# A nanobody against an acidic helical face of PspAA

A surface lined with carboxylates is awkward to bind, because each one that gets buried gives up water and needs another partner. This site on the PspA-associated protein PspAA, from Aciditerrimonas ferrireducens, set a helix rich in aspartate and glutamate beside a hydrophobic patch, so a binder had to meet both kinds of chemistry. All structures and binding changes here came from computational prediction, and none was measured.

Target sequence: MIVRILGEGPYEVPDEEDRALGELDGQLEAAIEAGDQTRLDEVLGALLERVRAQGRALPADDLRPSDLVLPHEGSTVAELRALLAEGATPSGLATEP

Starting nanobody: QVQLQESGGGLVQAGDSLRLSCTTSGSDFSRYVMGWFRQAPGEEREFGASIGIFGYTDYADSVKGRFTISRDNAKNTVYLQMNSLKAEDTAVYYCAARPPSGGNYRTNYDYWGQGTQVTVSS

Folding the sequences together gives this model.
Amino acid sequence: MIVRILGEGPYEVPDEEDRALGELDGQLEAAIEAGDQTRLDEVLGALLERVRAQGRALPADDLRPSDLVLPHEGSTVAELRALLAEGATPSGLATEP
Amino acid sequence: QVQLQESGGGLVQAGDSLRLSCTTSGSDFSRYVMGWFRQAPGEEREFGASIGIFGYTDYADSVKGRFTISRDNAKNTVYLQMNSLKAEDTAVYYCAARPPSGGNYRTNYDYWGQGTQVTVSS
Repeated sequence: MIVRILGEGPYEVPDEEDRALGELDGQLEAAIEAGDQTRLDEVLGALLERVRAQGRALPADDLRPSDLVLPHEGSTVAELRALLAEGATPSGLATEP
Repeated sequence: QVQLQESGGGLVQAGDSLRLSCTTSGSDFSRYVMGWFRQAPGEEREFGASIGIFGYTDYADSVKGRFTISRDNAKNTVYLQMNSLKAEDTAVYYCAARPPSGGNYRTNYDYWGQGTQVTVSS
């Protein structure tokens, strides 16, 4: 699967990681829904660390569509809600350079 | 309150493709996990596909590789692209929505559309 970290770039992650990434992504989404910045920081940190550790960094000019687009470390609940509410699709977060 | 309206169902031949759409009314579409379920006559409703707010997708084994879920938050719409349709895919297809609550993308959907009929003739 192709996982893009905003401000960092794309990673190719083995398909075997799909379940683990989905569980962490669900926890990230729940933290945003709850407005829990501390939990968001913890889960996002764990999720990004797993992508970097289990994935292979791809060239920045790799044009393959992303299967998952994740925010950078330090993103706030308010920032993410605003980006999503501005009509950004999940892939819409990938429109930033 | 979230209201869901499916469209794009119809009668097709086995091997054909069909694209379902589900439009939501209300704020906060972007904060909902979206799913497609289906129900054949005499059977229980079954999970088809789901998409999280960051694009994570989950598929039932029976449709994996043939169906693709996607979302467009600017249009408040979720899509189901169905390729290589089989007679077994004949069902009423339901759009559903839930708030994020953890890593399970298949259960506890709160809002449901009225359904759209998909019929695949052999």

Residues are numbered sequentially along each chain, without an antibody numbering scheme. In the starting model, the nanobody's three binding loops, CDR1 to CDR3, converged on the acidic helix, while its framework touched a target loop around Thr89. Each step mutated the parent sequence, meaning the best design up to then, and was judged against it.

## CDR2 along the acidic helix

The first step combined Tyr56Gly in CDR2 with Gly102Ser in CDR3. Tyr56 had hydrogen-bonded to the side chain and backbone of the target's Asp18 and packed against Asp18 and Gly22, while Gly102 only grazed target Gly26, Gln27 and Ala30. Bearing these substitutions, the binder was predicted to bind far less strongly, and it could not be placed with confidence. Losing the tyrosine was a plausible cause, but the two mutations could not be separated.

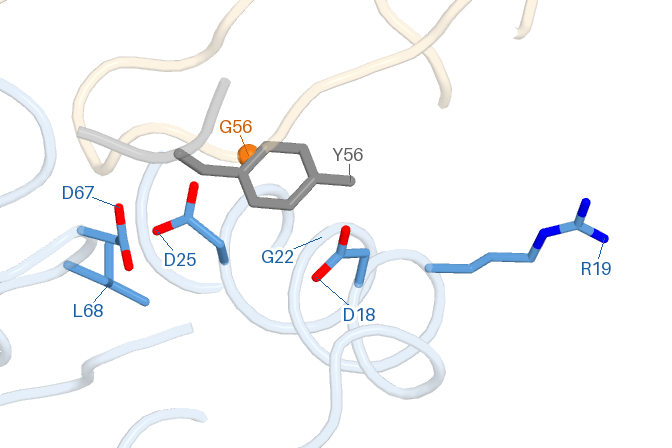
Tyr56Gly near target Asp18 and Gly22, with the old side chain gray, the new one orange and target residues blue. Here and below, any dashes link polar atoms that lie close in one sampled model; the discussion ignores those that don't recur across predictions.

Next came Tyr56Phe, which removed the hydroxyl from the residue facing target Asp18, together with Gly103Pro, at a CDR3 glycine that brushed target Gly22, Glu23 and Gly26. With these swapped in, the nanobody ended up a weaker binder in the prediction, with no reliable pose. Phenylalanine cannot donate a side-chain hydrogen bond and proline restricts the backbone, so either could have been responsible.

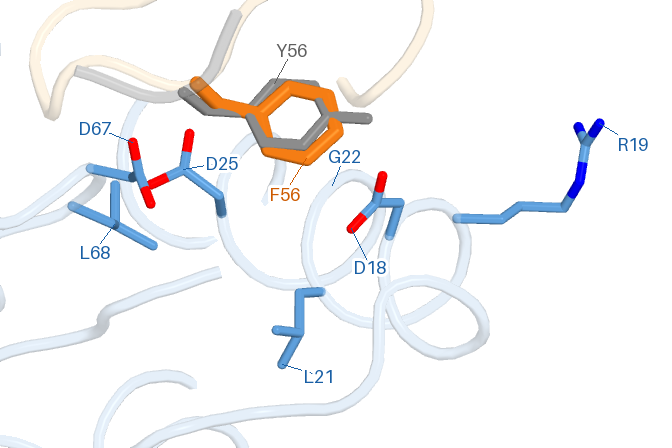
Tyr56Phe beside target Asp18, Leu21 and Gly22.

Ile53Val shortened a CDR2 residue that packed on target Glu29 and hydrogen-bonded to it through the backbone. The variant was predicted to engage the target less strongly than the parent sequence did. Yet valine kept both interactions, and it and the neighboring Phe54 gained contact with target Leu84. The contacts did not explain the loss.

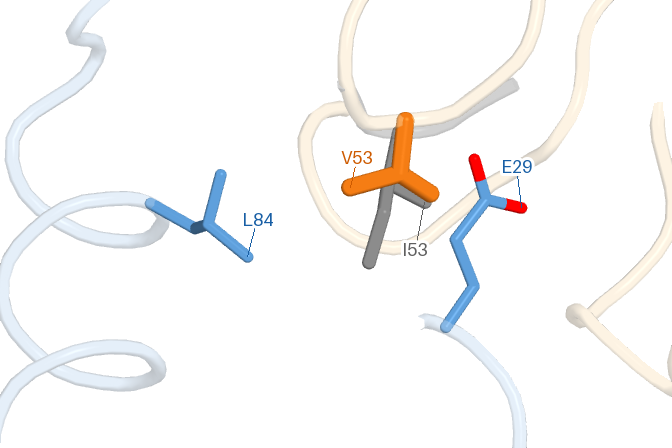
Ile53Val with target Glu29 and Leu84.

## CDR3 over the middle of the helix

Tyr105Thr replaced a CDR3 tyrosine that hydrogen-bonded to target Asp25, Glu29 and the Gly26 backbone, and lay against Gly26 and Glu29. This variant was expected to show weaker binding than the parent sequence. Threonine made no lasting contact with the target. It still carried a hydroxyl, but presumably on too short a side chain to reach the carboxylates.

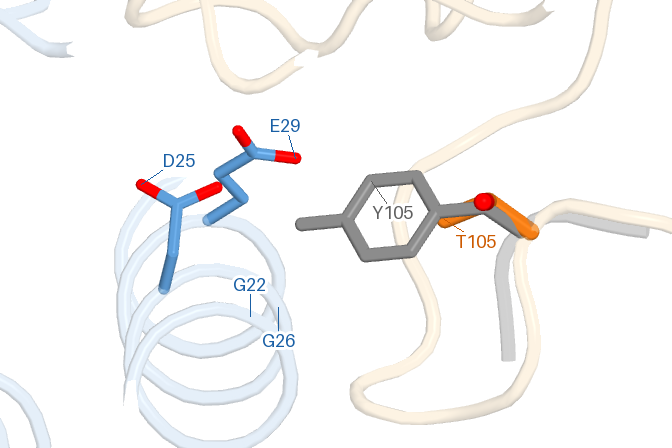
Tyr105Thr opposite target Asp25, Gly26 and Glu29.

Pro100 in CDR3 rested against target Glu29 and Glu33. Binding was modelled for Pro100Phe, which hurt it badly and left the binder's position uncertain. A phenyl ring may have been too large for this spot between carboxylates, and the loop may also have needed proline's rigidity.

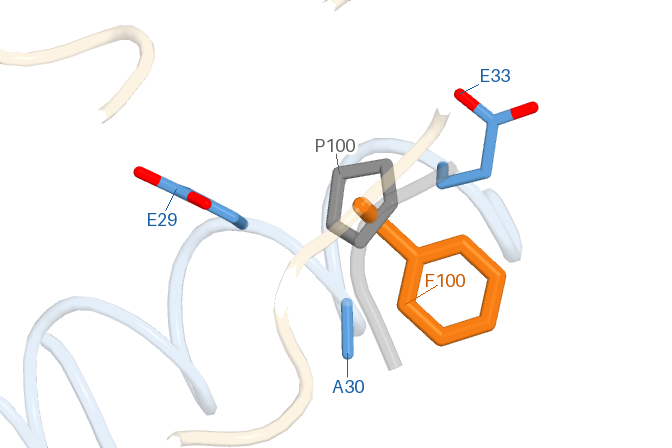
Pro100Phe near target Glu29, Ala30 and Glu33.

## The binder's approaches to target Glu29

Gly52Arg put a positive charge on a CDR2 position that had only marginal contact with target Glu29 and Pro90. Upon this mutation, the complex was predicted to form less readily, and no trustworthy arrangement emerged. The charge suited an acidic surface, but there was probably little room for so long a side chain.

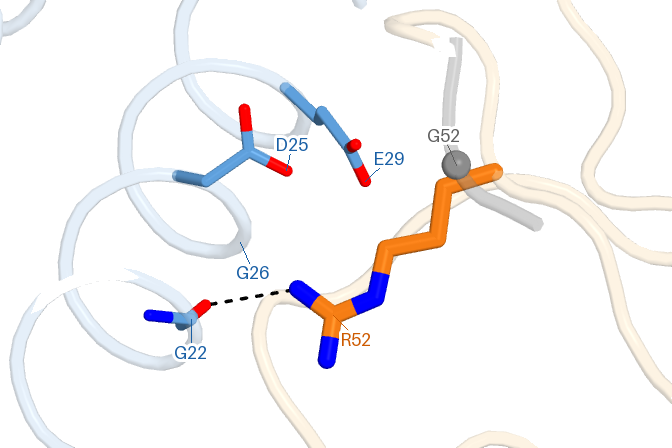
Gly52Arg near target Asp25 and Glu29.

The following step paired Val33Asn in CDR1 with Tyr105Arg in CDR3. The binder's Val33 had scarcely reached target Glu29, whereas Tyr105 hydrogen-bonded to both Asp25 and Glu29. Bearing both substitutions, the binder was predicted to bind more strongly, and it became the parent sequence. Asn33 now hydrogen-bonded to Glu29. Arg105 formed salt bridges with Asp25 and Glu29 and a hydrogen bond to the target's Gly22 backbone. Both residues offered donors to a surface full of acceptors, although this step could not divide the credit.

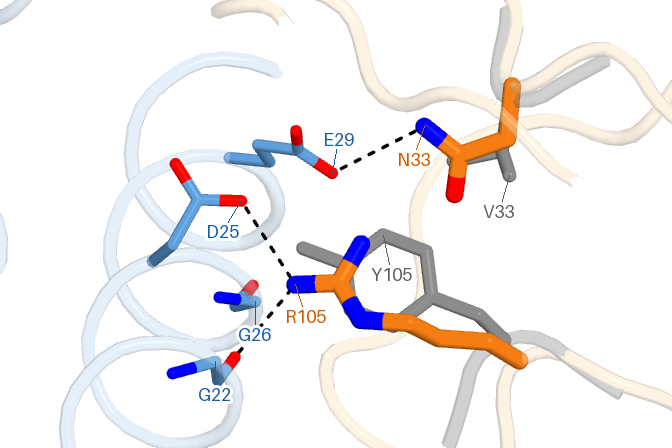
Tyr105Arg and Val33Asn with target Gly22, Asp25 and Glu29.

Gly102Phe added a ring where CDR3 skimmed target Gly26, Gln27 and Ala30. With phenylalanine swapped in, the nanobody came out a much weaker binder in the calculation, lacking any well-defined pose. The glycine's light contact may have reflected a close approach with no space for a side chain, or a backbone shape that other residues adopt poorly.

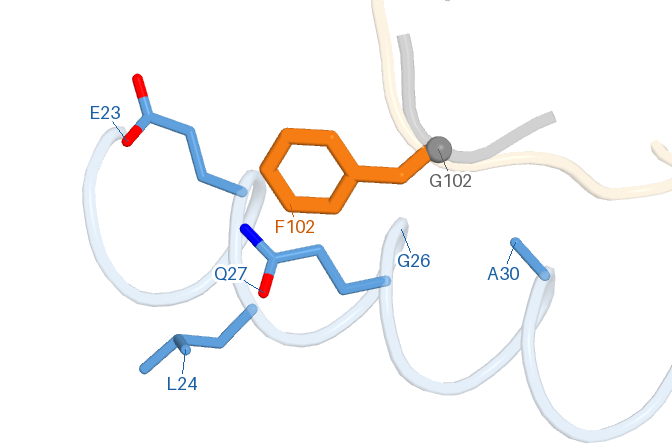
Gly102Phe, laid onto the earlier design's pose, beside target Gly26, Gln27 and Ala30.

Asn33Arg exchanged the binder's new hydrogen-bonding amide at target Glu29 for a full charge. The variant was predicted to engage the target far less strongly than the parent sequence, and it could not be reliably positioned. Arg105 already paired with that glutamate, so another arginine may have brought crowding and repulsion between like charges.

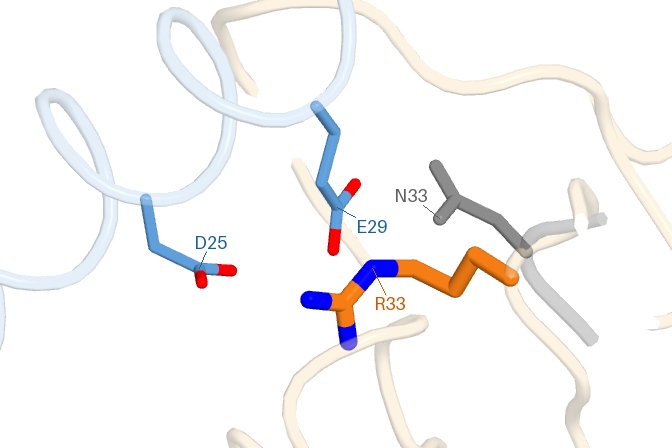
Asn33Arg facing target Asp25 and Glu29.

## CDR3 and CDR1 around target Glu33 and Glu29

Pro99Ser changed a CDR3 proline that made only glancing contact with target Glu33. The variant was expected to show stronger binding, and it was carried forward. Serine packed against Glu33 and the binder's Ile53 reached target Leu84, while framework Asn73 stopped packing on target Ala88 and Ala74 lost its backbone hydrogen bond to target Gly87. These scattered changes suggested that a less constrained loop let the nanobody settle differently.

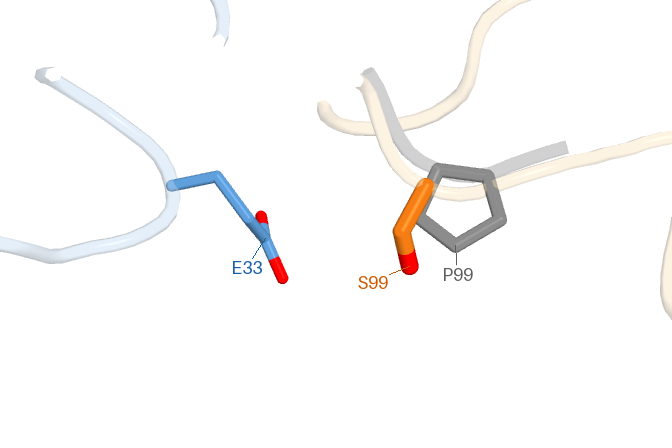
Pro99Ser next to target Glu33.

Gly102Arg returned to the CDR3 glycine lying just over target Gly26, Gln27 and Ala30. Binding was computed for this mutation, which hurt it. The arginine found no stable partner. The binder's Ser99 and Ser101 gained hydrogen bonds to target Glu33, but Arg31 lost its salt bridge to that residue, and Ser99 and Pro100 no longer packed on it. The loop apparently rearranged to accommodate a side chain, consistent with the trouble phenylalanine had caused here.

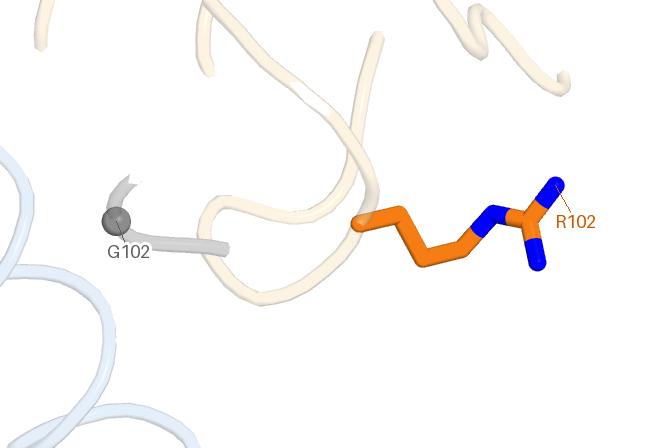
Gly102Arg, with the old binder laid onto the new pose and no target residue near enough to be drawn.

Arg31Lys and Asn33His were then made together in CDR1. Arg31 had formed a salt bridge with target Glu33, while sitting near the like charge of target Arg81, and Asn33 had hydrogen-bonded to target Glu29. Upon these mutations, the complex was predicted to form much less readily, with no dependable pose. Lysine kept the charge and histidine could still donate a hydrogen bond, so altered geometry was a likely problem, though at which position remained unclear.

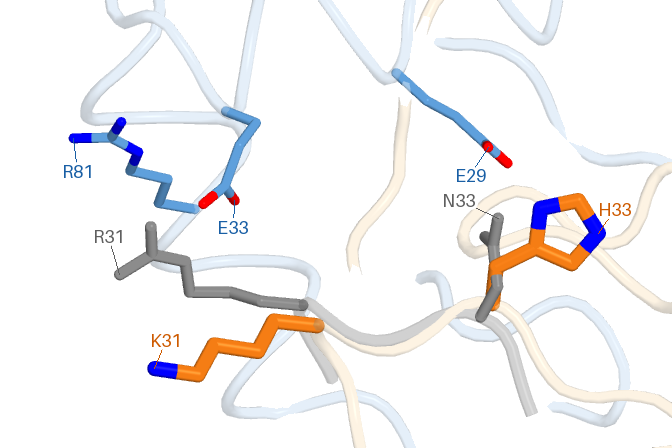
Arg31Lys and Asn33His with target Glu29, Glu33 and Arg81.

Asn33Val restored the starting residue in place of the amide bonded to target Glu29, leaving Arg105 and Ser99 as they were. Bearing this substitution, the binder was predicted to bind less strongly. Valine again hardly met the glutamate. This isolated a contribution from Asn33 and, alongside the arginine and histidine variants, suggested that the position suited a compact hydrogen-bond donor.

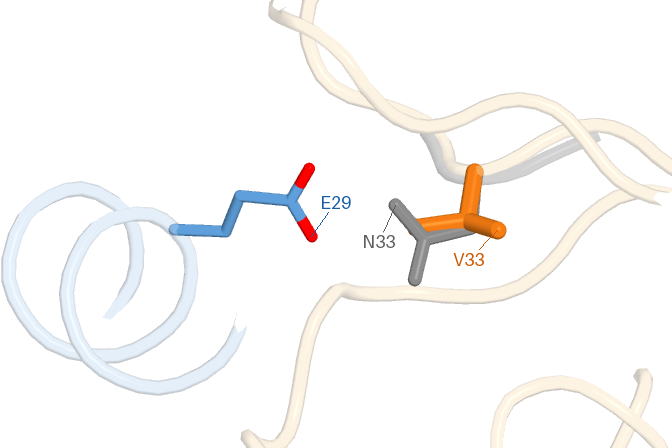
Asn33Val beside target Glu29.

## CDR2 at the hydrophobic patch

Phe54Gly removed a ring that nestled among target Leu28, Glu29, Ile32, Pro71 and Leu84, from a residue whose backbone hydrogen-bonded to Val69 in a target strand. With glycine swapped in, the nanobody was a far weaker binder by prediction, and its placement became doubtful. The phenylalanine had probably been the main hydrophobic anchor.

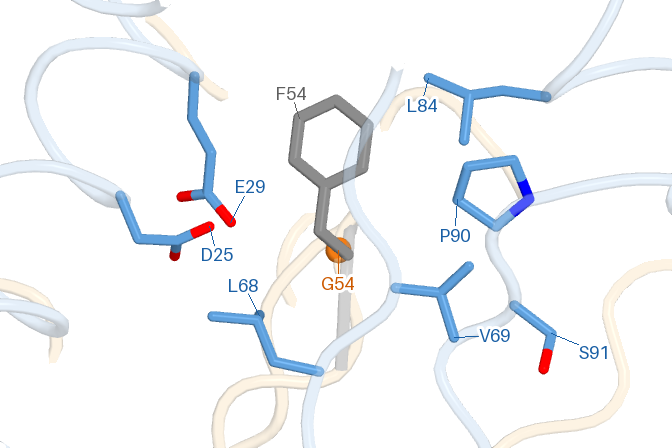
Phe54Gly, laid onto the earlier design's pose, near target Glu29, Val69 and Leu84.

Phe54Val offered the same target patch a small branched side chain in place of the ring. This variant was predicted to engage the target far less strongly than the parent sequence, again without a convincing pose. Hydrophobic character alone seemed insufficient, as valine presumably could not fill the space the ring had occupied.

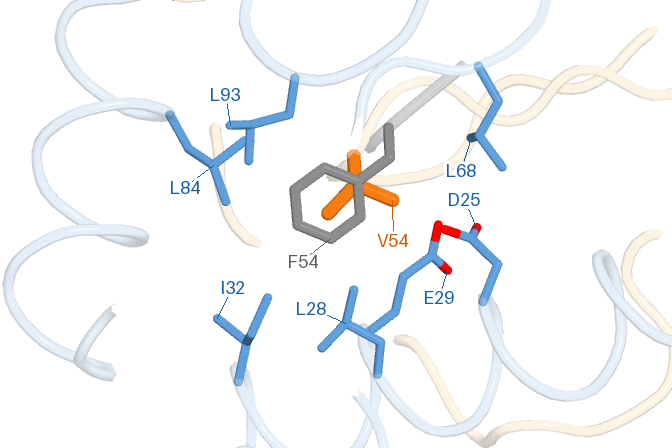
Phe54Val among target Leu28, Ile32, Leu84 and Leu93.

Ile53Tyr enlarged the adjacent residue, which by then packed on target Glu29 and Leu84 and retained its backbone hydrogen bond to Glu29. The variant was expected to show binding roughly on par with the parent sequence, and it was not kept. Tyrosine preserved those contacts, packed on target Ile32 and Glu33, and hydrogen-bonded to Glu33. The binder's Arg31 also came to pack on Glu33, but Phe54 lost its packing on Glu29 and Ser99 on Glu33. Gains and losses may have cancelled.

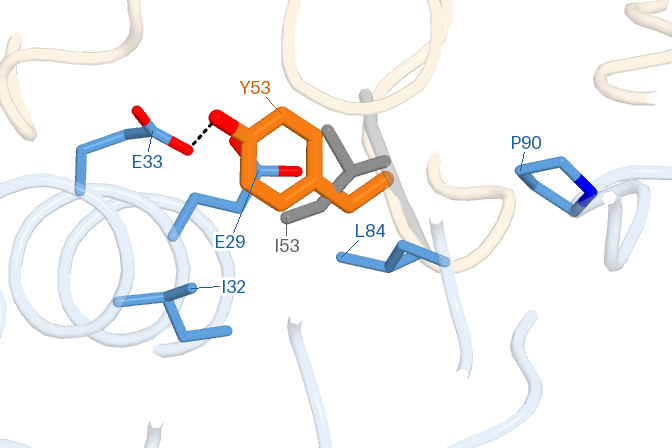
Ile53Tyr with target Glu29, Ile32, Glu33 and Leu84.

Ile53Leu moved the branch point of that same side chain, between target Glu29 and Leu84, without changing its size. Binding was modelled for the mutation, which helped, and leucine was retained. It had the same partners as isoleucine, and Ser99 ceased to pack on Glu33, so the contacts gave no clear explanation. Leucine may simply have fitted better, with valine too short and tyrosine bulky enough to disturb its neighbors.

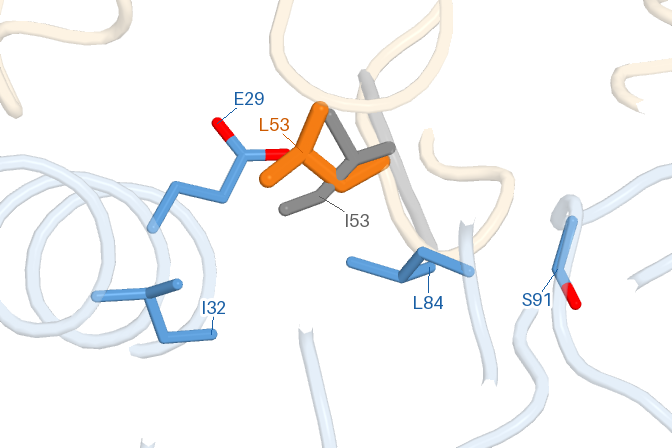
Ile53Leu with target Glu29, Ile32 and Leu84.

## What this surface asks of a binder

The best design carried Val33Asn, Ile53Leu, Pro99Ser and Tyr105Arg. It was predicted to bind far better than the starting nanobody, with a confidently modelled interface.

Final nanobody: QVQLQESGGGLVQAGDSLRLSCTTSGSDFSRYNMGWFRQAPGEEREFGASIGLFGYTDYADSVKGRFTISRDNAKNTVYLQMNSLKAEDTAVYYCAARSPSGGNRRTNYDYWGQGTQVTVSS

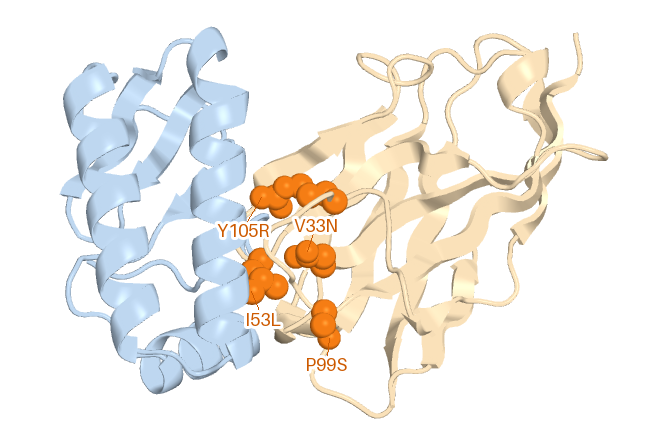
The final complex, with the target pale blue, the binder pale orange and the side chains that differ from the start as orange spheres.

The predictions favored a large hydrophobic anchor beside well-placed donors for the carboxylates. The binder's Phe54 supplied the anchor among target Leu28, Ile32, Leu70, Pro71, Leu84 and Leu93, with Leu53 alongside. Target Glu29 was the polar center, met by a compact amide at binder position 33, the backbone of Leu53 and a long donor at 105, where arginine also paired with target Asp25. Tyr56 at target Asp18 and Arg31 at target Glu33 flanked it and looked worth keeping, although neither was mutated alone.

In CDR3, the predictions favored serine over proline at 99, while keeping Pro100 and Gly102. They disfavored shrinking Phe54, shortening the side chains at 53 or 105, and putting bulk at 100 or 102. Positive charge was not enough in itself, since arginine at 33, 52 or 102 weakened predicted binding. Even on this acidic face, a donor appeared useful only where it had the room and reach to meet its partner.